# Nanobody variants against TsaE

The target was the tRNA threonylcarbamoyladenosine biosynthesis protein TsaE from Maritalea.

Target sequence: MIHDDQLSIILVSERATLDFAKMLYSLMQPGDIVTLTGDLGAGKSFLARALLRHAANDPELEVPSPTFSLVQNYQLPNQSFLHADLYRLSDESEAQELGLFDDDQAVLLIEWPERLPGLVERATFNLSLHLISEMLDGRTLHVWGEPTRLEALAHVVESGSDSGIKLI

Starting nanobody sequence: QWQLVESGGGLVQAGGSLRLSCTASGFDVSQYVFGWYRQTAGNEREWVAFIAQEDNTVYADSVKGRFTISRDNAKNTVYLQMNSLKPEDTAVYYCATGSRRRPGKISWGQGTPVTVSS

Structure prediction before any mutation:
């Protein structure tokens, strides 16, 4: 259910996180921007990797961390993706030099979106992952963004109630 | 320029069927999530169904089991098959998809009116 223009979701296991990545992929459109924030070690890169492996239909796809390269490009058969970590981004001109927005058909998966002012306001989905103290592989996920797209995500999550994915 | 054109609406008796069409031009329907919405006078548009990647479909509770959303990529068209129609299904039906470059801006068609009489 949507409260204060966001969804709150519990992912009870690693399997639930993988299943959520599939749901999120099913809603991707060319040019979408997805941001990833949250606790250190909460699984932002794990979620991005799961989505990319599903999109590629290749569970062995190499998805190296873009922490130092800033941007990794994935030209998959049906959709191009850019996976970016902006922690080390120096300024907006560097984002242009890296070509972050050059391909208007690419879906952007962006960690540390705060480094680029205005990015969160432009995003289709903003995701924030948080550890749950007494649930080792469990996560709390908060999602906000475009109202119509958020509504679509809520409907997909509700229809898949047996996956260990629980709307709060 | 992106365009969506709805068609297939009309007058039908309760229990009857209609198939609505939404034909897109300027972009490829296979790459986008599409929704059907409906609106009665004086009310906000209500979500009815949508179709996502890998033919994942989701329906509002009020239409589950009666309505089917589908697409034909060769004709660049999305359909809403409406069976077992009820008077409360009377509305103007719209198809919509998101804009590539303007998140939050939905591309709407002109709407196709459906009237279900008892």
């Amino acid at each position: 259910m949507i409260h204060d223009d966001q969804l709150s979701i519990i992912l009870v296991s690693e399997r639930a996180t993988l299943d959520f990545a599939k749901m999120l992929y099913s809603l991707m459109q060319p040019g979408d921007i997805v941001t990833l924030t949250g606790d250190l070690g909460a699984g932002k890169s794990f979620l991005a990797r799961a989505l990319l492996r599903h999109a590629a239909n290749d569970p062995e796809l190499e998805v190296p961390s873009p922490t130092f390269s800033l941007v990794q490009n994935y030209q998959l058969p049906n959709q191009s993706f850019l996976h970016a970590d902006l922690y080390r981004l120096s300024d907006e001109s560097e984002a242009q030099e890296l070509g972050l927005f050059d391909d208007d058909q690419a879906v952007l998966l962006i960690e540390w979106p705060e480094r680029l002012p205005g990015l969160v306001e432009r995003a289709t989905f903003n995701l924030s992952l948080h550890l749950i103290s007494e649930m080792l592989d469990g996560r709390t996920l908060h999602v906000w963004g475009e109202p119509t797209r958020l509504e679509a995500l809520a409907h997909v999550v509700e229809s898949g109630s047996d996956s260990g994915i629980k709307l709060i | 320029q992106w365009q969506l054109v709805e068609s297939g609406g009309g007058l039908v008796q309760a229990g009857g069927s209609l198939r609505l069409s939404c034909t897109a031009s300027g972009f490829d329907v296979s790459q986008y999530v599409f929704g059907w919405y409906r609106q009665t006078a004086g009310n906000e548009r209500e979500w009815v169904a949508f179709i996502a990647q890998e033919d994942n479909t989701v329906y509002a509770d009020s239409v589950k089991g009666r309505f089917t959303i589908s697409r034909d990529n060769a004709k660049n068209t999305v359909y809403l098959q409406m069976n077992s129609l009820k008077p409360e299904d009377t509305a103007v039906y719209y198809c919509a998809t998101g804009s590539r470059r303007r998140p939050g801006k939905i591309s709407w068609g002109q709407g196709t009116p459906v009237t279900v009489s008892s």

All structures and binding effects described here were inferred by computation, not observed in experiments.

1. The first candidate had valine in place of Phe50 in the nanobody's CDR2, and the predicted effect was negative. The swap removed a broad aromatic surface, but neither version could be placed reliably on the target, so no contacts explained the result. The starting sequence remained the working design.

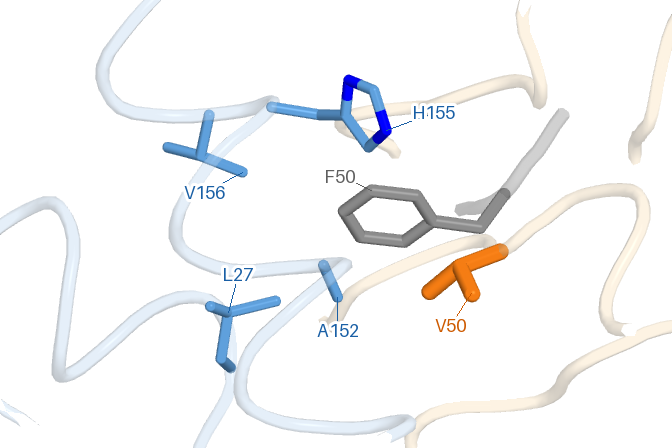
Valine (orange) in place of Phe50 (gray), with target Leu27, Ala152, His155 and Val156 (blue). These views use one predicted model apiece and draw its polar contacts as dashes; the text follows the consensus of the predictions, so the two can differ.

2. Methionine in place of Val33 in CDR1, with histidine in place of Arg100 in CDR3, left predicted binding essentially unchanged. There was still no dependable model of the complex, and neither swap was kept.

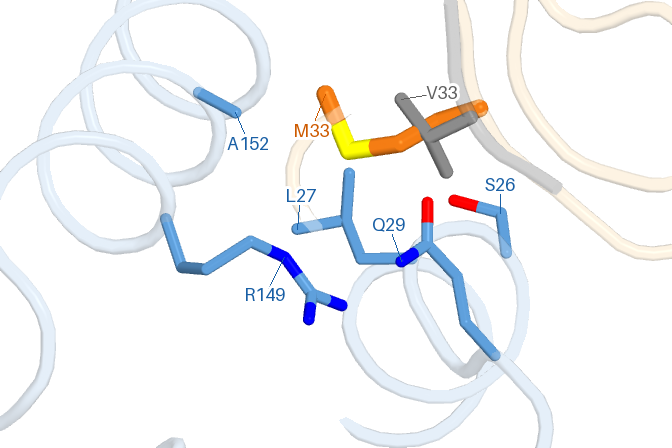
Methionine in place of Val33, with target Ser26, Leu27, Gln29, Arg149 and Ala152.

3. With arginine in place of Gln53 in CDR2, the nanobody was predicted to bind far more tightly. A well-defined complex emerged, in which Arg53 lay against target Tyr25 and Ser26 and made a main-chain hydrogen bond with Ser26. It also hydrogen-bonded to target Gln79 and the backbone of Met28 and Asn78. Arginine's reach and multiple donors probably suited this cluster of acceptors. This candidate became the working design.

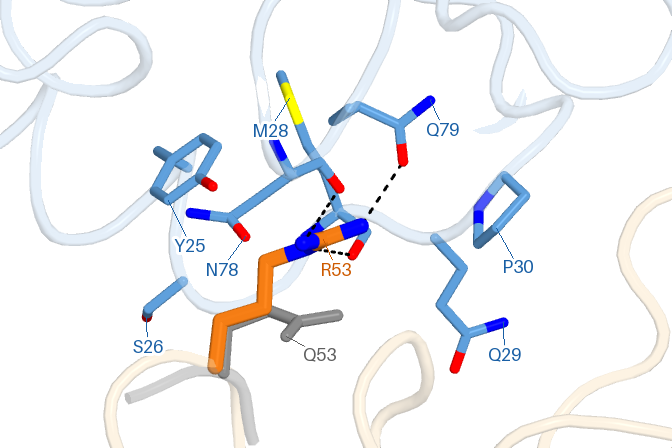
Arginine in place of Gln53, with target Tyr25, Ser26, Met28, Asn78 and Gln79.

4. Glutamate in place of Arg53 was combined with methionine in place of Arg101 in CDR3, and the predicted effect was strongly negative. Arg53 had made several hydrogen bonds, and Arg101 had rested against target Gly31 and Asp104; now no reliable placement remained. Glutamate could not replace arginine's donors, although either swap may have contributed.

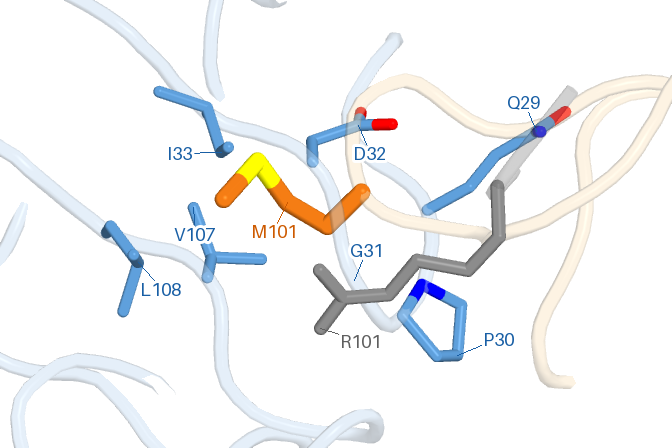
Methionine in place of Arg101, overlaid on the earlier pose, with target Gly31, Asp32, Ile33 and Leu108.

5. A candidate with phenylalanine in place of both Tyr32 in CDR1 and Glu54 in CDR2 was predicted to bind much more weakly. Tyr32 had touched target Gln29 and Pro30, while Glu54 had touched target Tyr25 and hydrogen-bonded to target His54. With a hydroxyl and a carboxylate removed together, the binding mode became uncertain.

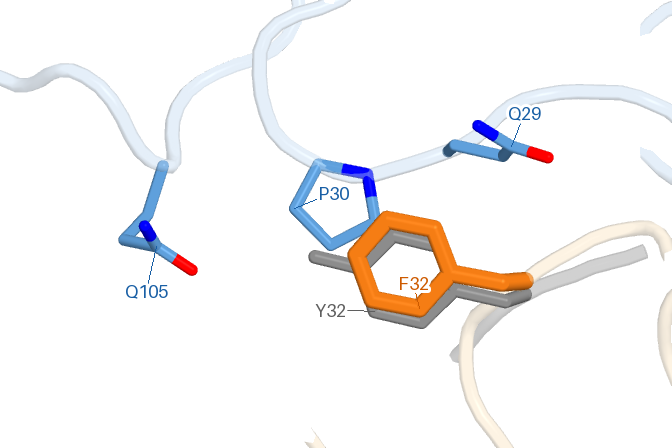
Phenylalanine in place of Tyr32, with target Gln29, Pro30 and Gln105.

6. Valine in place of Tyr32 and lysine in place of Arg53 had a large negative predicted effect. The complex again lost definition. Valine lacked the ring that had met target Gln29 and Pro30, and lysine kept the charge but offered fewer donors to the site around target Met28 and Asn78. Either loss could have been responsible.

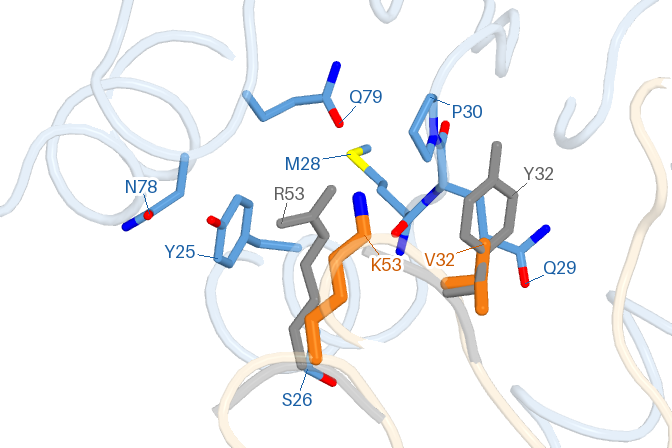
Lysine in place of Arg53 and valine in place of Tyr32, overlaid on the earlier pose, with target Tyr25, Gln29, Pro30 and Asn78.

7. For alanine in place of Glu54 alone, the predicted effect was strongly negative. Alanine could not hydrogen-bond to target His54 and offered little surface to target Tyr25. No trustworthy complex remained, suggesting that the glutamate helped seat CDR2.

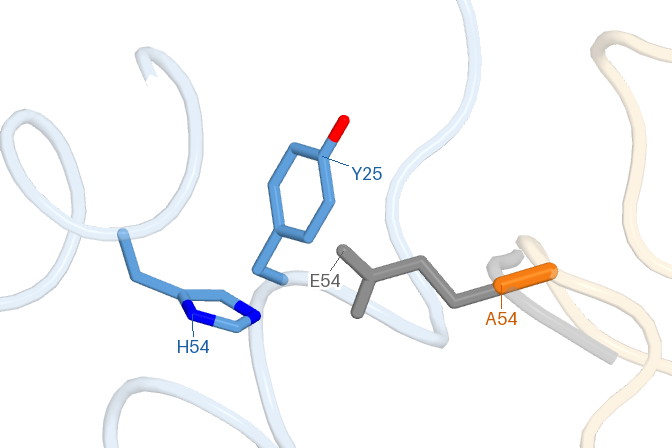
Alanine in place of the nanobody's Glu54, with target Tyr25 and His54.

8. Serine in place of Arg100 and proline in place of Arg102, both in CDR3, gave a candidate predicted to bind much more tightly. Arg100 had only grazed target Pro30 and Gly31. Ser100 nestled against target Gly31 and Asp32, hydrogen-bonding to Gln29, Asp32 and the Pro30 backbone. Position 102 made no lasting contact either way, though proline may have stiffened the loop. Elsewhere, Gln31 gained a hydrogen bond to the target's Asn78 backbone, Asn56 met target Ser26, and Pro103 met target Arg122. The swaps were not tested separately, and both entered the working design.

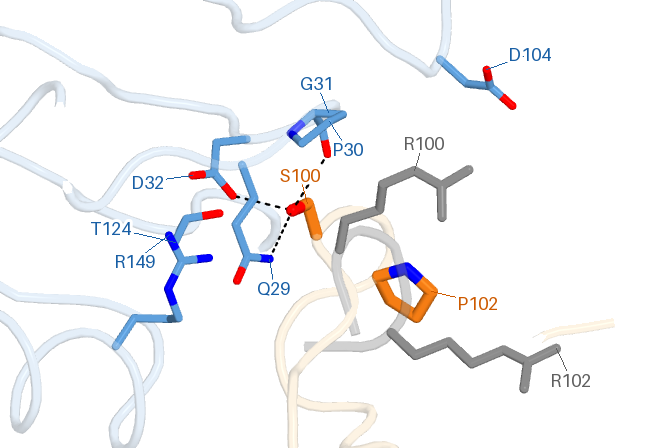
Serine in place of Arg100 and proline in place of Arg102, with target Gln29, Pro30, Gly31 and Asp32.

9. With glycine in place of Arg101 and threonine in place of Ile106 in CDR3, predicted binding was far weaker. Arg101 had hydrogen-bonded to the target backbone at Gly31 and Ala106 and lain against Asp104 and Leu108, while Ile106 had touched target Thr148. Neither smaller replacement held a contact. A new hydrogen bond from Ser99 to target Glu146 evidently did not compensate.

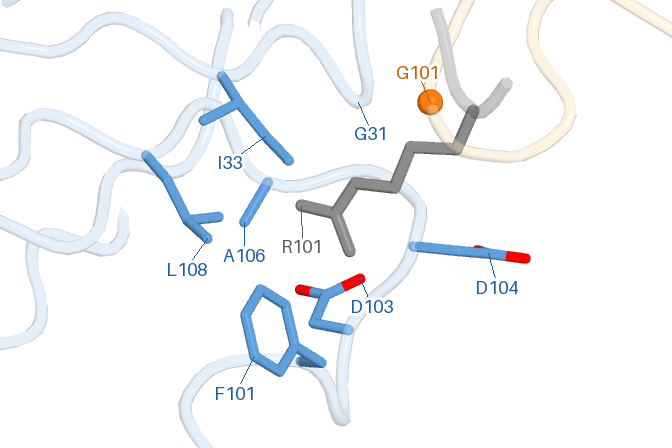
Glycine in place of Arg101, with target Gly31, Asp104, Ala106 and Leu108.

10. The predicted effect of asparagine in place of Gln31 in CDR1 was roughly neutral. The shorter amide still touched target Pro30 but lost the hydrogen bond to the target's Asn78 backbone, which therefore seemed dispensable. The working design kept Gln31.

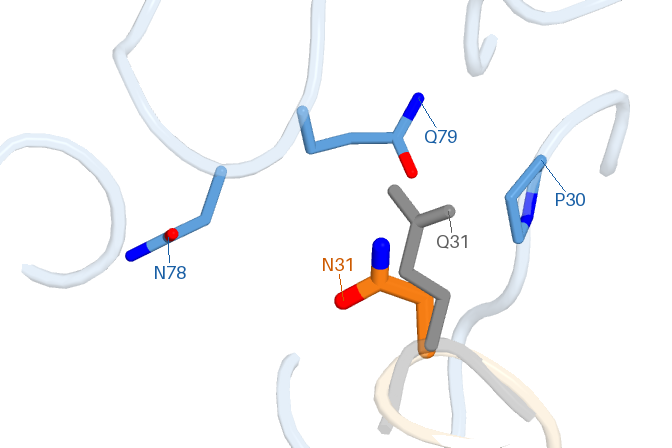
Asparagine in place of Gln31, with target Pro30, Asn78 and Gln79.

11. Glutamine in place of Asn56 in CDR2, together with arginine in place of Ser100, had a strongly negative predicted effect. Gln56 still hydrogen-bonded to target Ser26, though it no longer packed against it. Arg100 lost all of serine's hydrogen bonds and merely brushed target Glu146, and the Gly98 backbone lost its bond to target Gln29. Arginine was plausibly too bulky here, but its effect was not isolated.

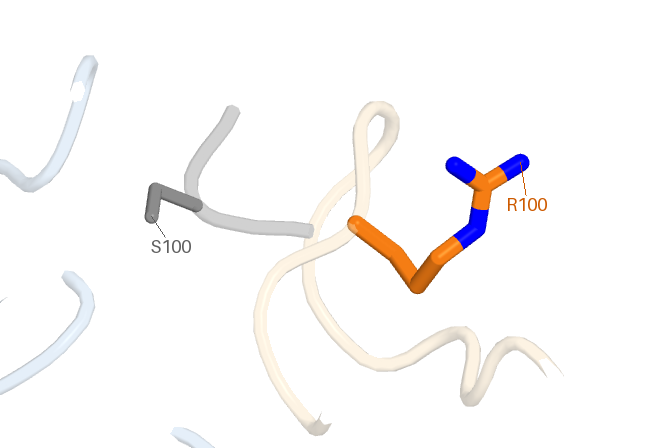
Arginine in place of Ser100, with the earlier nanobody overlaid on the new pose.

12. The candidate carrying serine in place of Arg53 and threonine in place of Gly98 in CDR3 was predicted to bind far more weakly. Ser53 held on to target Ser26 but did not reach Tyr25, Met28, Asn78 or Gln79. Thr98 kept the backbone bond to target Gln29 and added contacts with Thr148 and Arg149. The lost arginine contacts were the likelier cause, though threonine may have played a part.

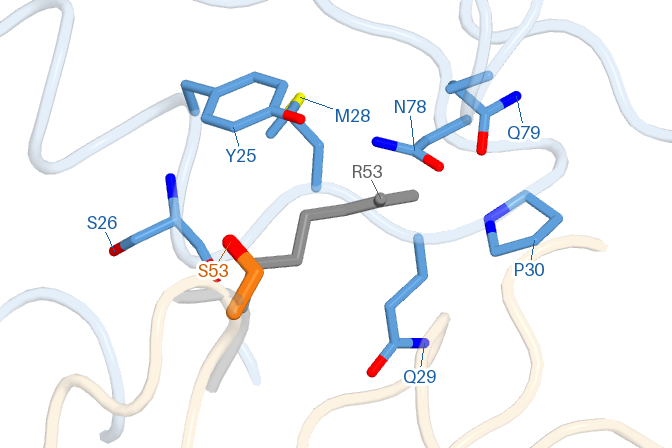
Serine in place of Arg53, with target Tyr25, Ser26, Met28, Asn78 and Gln79.

13. Glycine in place of Arg53, on its own, had a large negative predicted effect. Only the main-chain bond with target Ser26 survived at this position, and the nanobody's Asn56 also let go of Ser26. This pointed to the arginine side chain as an anchor for CDR2.

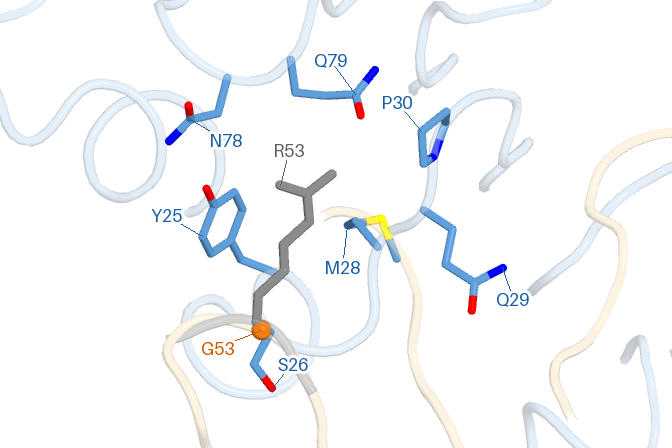
Glycine in place of Arg53, with target Tyr25, Ser26, Met28, Asn78 and Gln79.

14. With glutamine in place of Ala52 in CDR2, the nanobody was predicted to bind more weakly. Alanine had simply rested on target Ser26; glutamine added a hydrogen bond there and touched Leu27. However, Glu54, Asn56 and Val58 lost their packing against target His54, Ser26 and His155, respectively. The larger side chain may have displaced its neighbours.

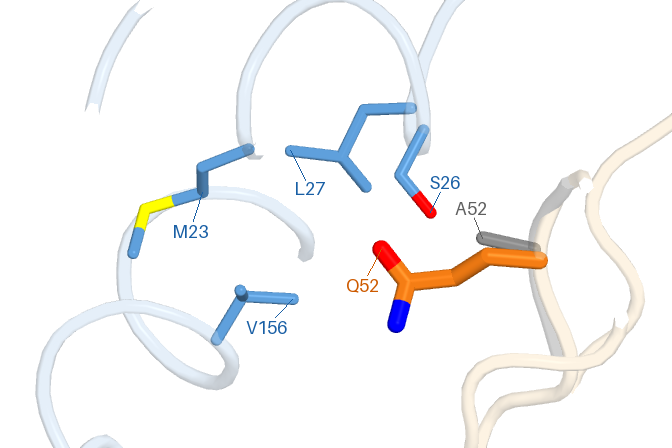
Glutamine in place of Ala52, with target Met23, Ser26, Leu27 and Val156.

15. Asparagine in place of Thr97 and threonine in place of Ser100, both in CDR3, had a negative predicted effect. Position 97 lost a marginal contact with target Gln29. Thr100 lay against target Glu146 and Arg149 and made none of serine's hydrogen bonds, while Arg101 lost contact with target Asp104 and Ala106. Even an extra methyl group may have crowded position 100, though the paired swap left this uncertain.

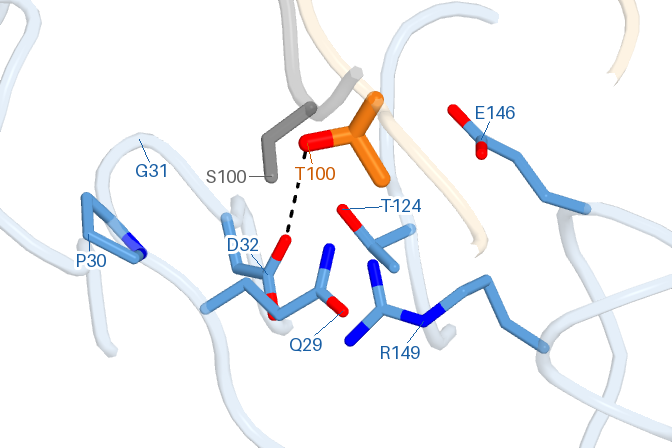
Threonine in place of Ser100, with target Gln29, Asp32, Glu146 and Arg149.

16. A candidate with threonine in place of Phe34 in CDR1 and arginine in place of Ser99 in CDR3 was predicted to bind more tightly. The contacts did not explain why: before and after, position 34 had no persistent partner on the target and position 99 only skimmed target Gln29. Both swaps joined the working design.

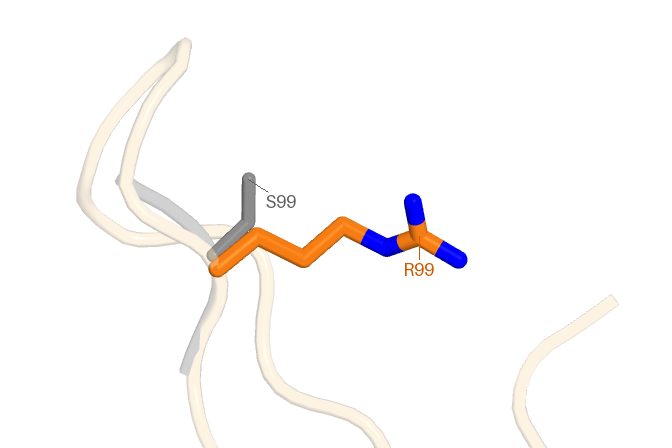
Arginine in place of the nanobody's Ser99.

Candidate 16 was the best overall and was predicted to bind far more tightly than the start. It differed from the start by Thr34, Arg53, Arg99, Ser100 and Pro102.

Final sequence: QWQLVESGGGLVQAGGSLRLSCTASGFDVSQYVTGWYRQTAGNEREWVAFIAREDNTVYADSVKGRFTISRDNAKNTVYLQMNSLKPEDTAVYYCATGRSRPPGKISWGQGTPVTVSS

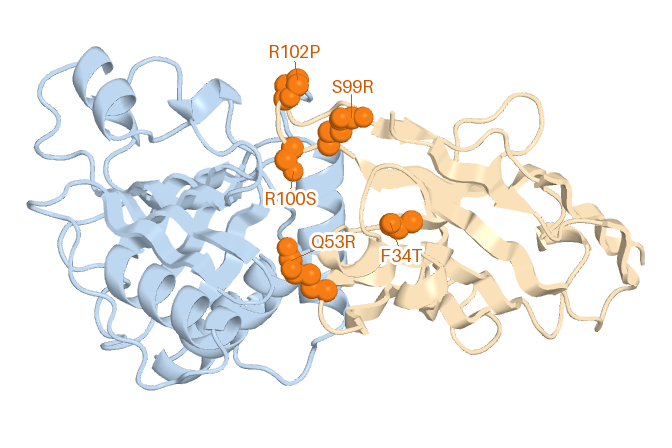
The final complex, with the target pale blue, the nanobody pale orange and side chains that differ from the start as orange spheres.

The predictions favored a binder that gripped the target from Tyr25 to Asp32, with many hydrogen bonds to its backbone. In CDR2, this meant arginine at 53 for its reach and donors, glutamate at 54 facing target His54, and a small residue at 52. In CDR3, the favored combination placed a small, polar serine at 100 beside arginine at 101, which reached the target backbone at Gly31 and Ala106. Nonpolar contacts completed the final model: Tyr32 met target Pro30, Phe50 covered target Leu27, Ala152, His155 and Val156, Trp47 and Val58 joined that patch, and Ile106 met target Thr148. The predictions argued against shrinking positions 50, 53 or 54 and against enlarging 52. From paired swaps only, they also disfavored extra bulk at 100 and loss of the arginine at 101.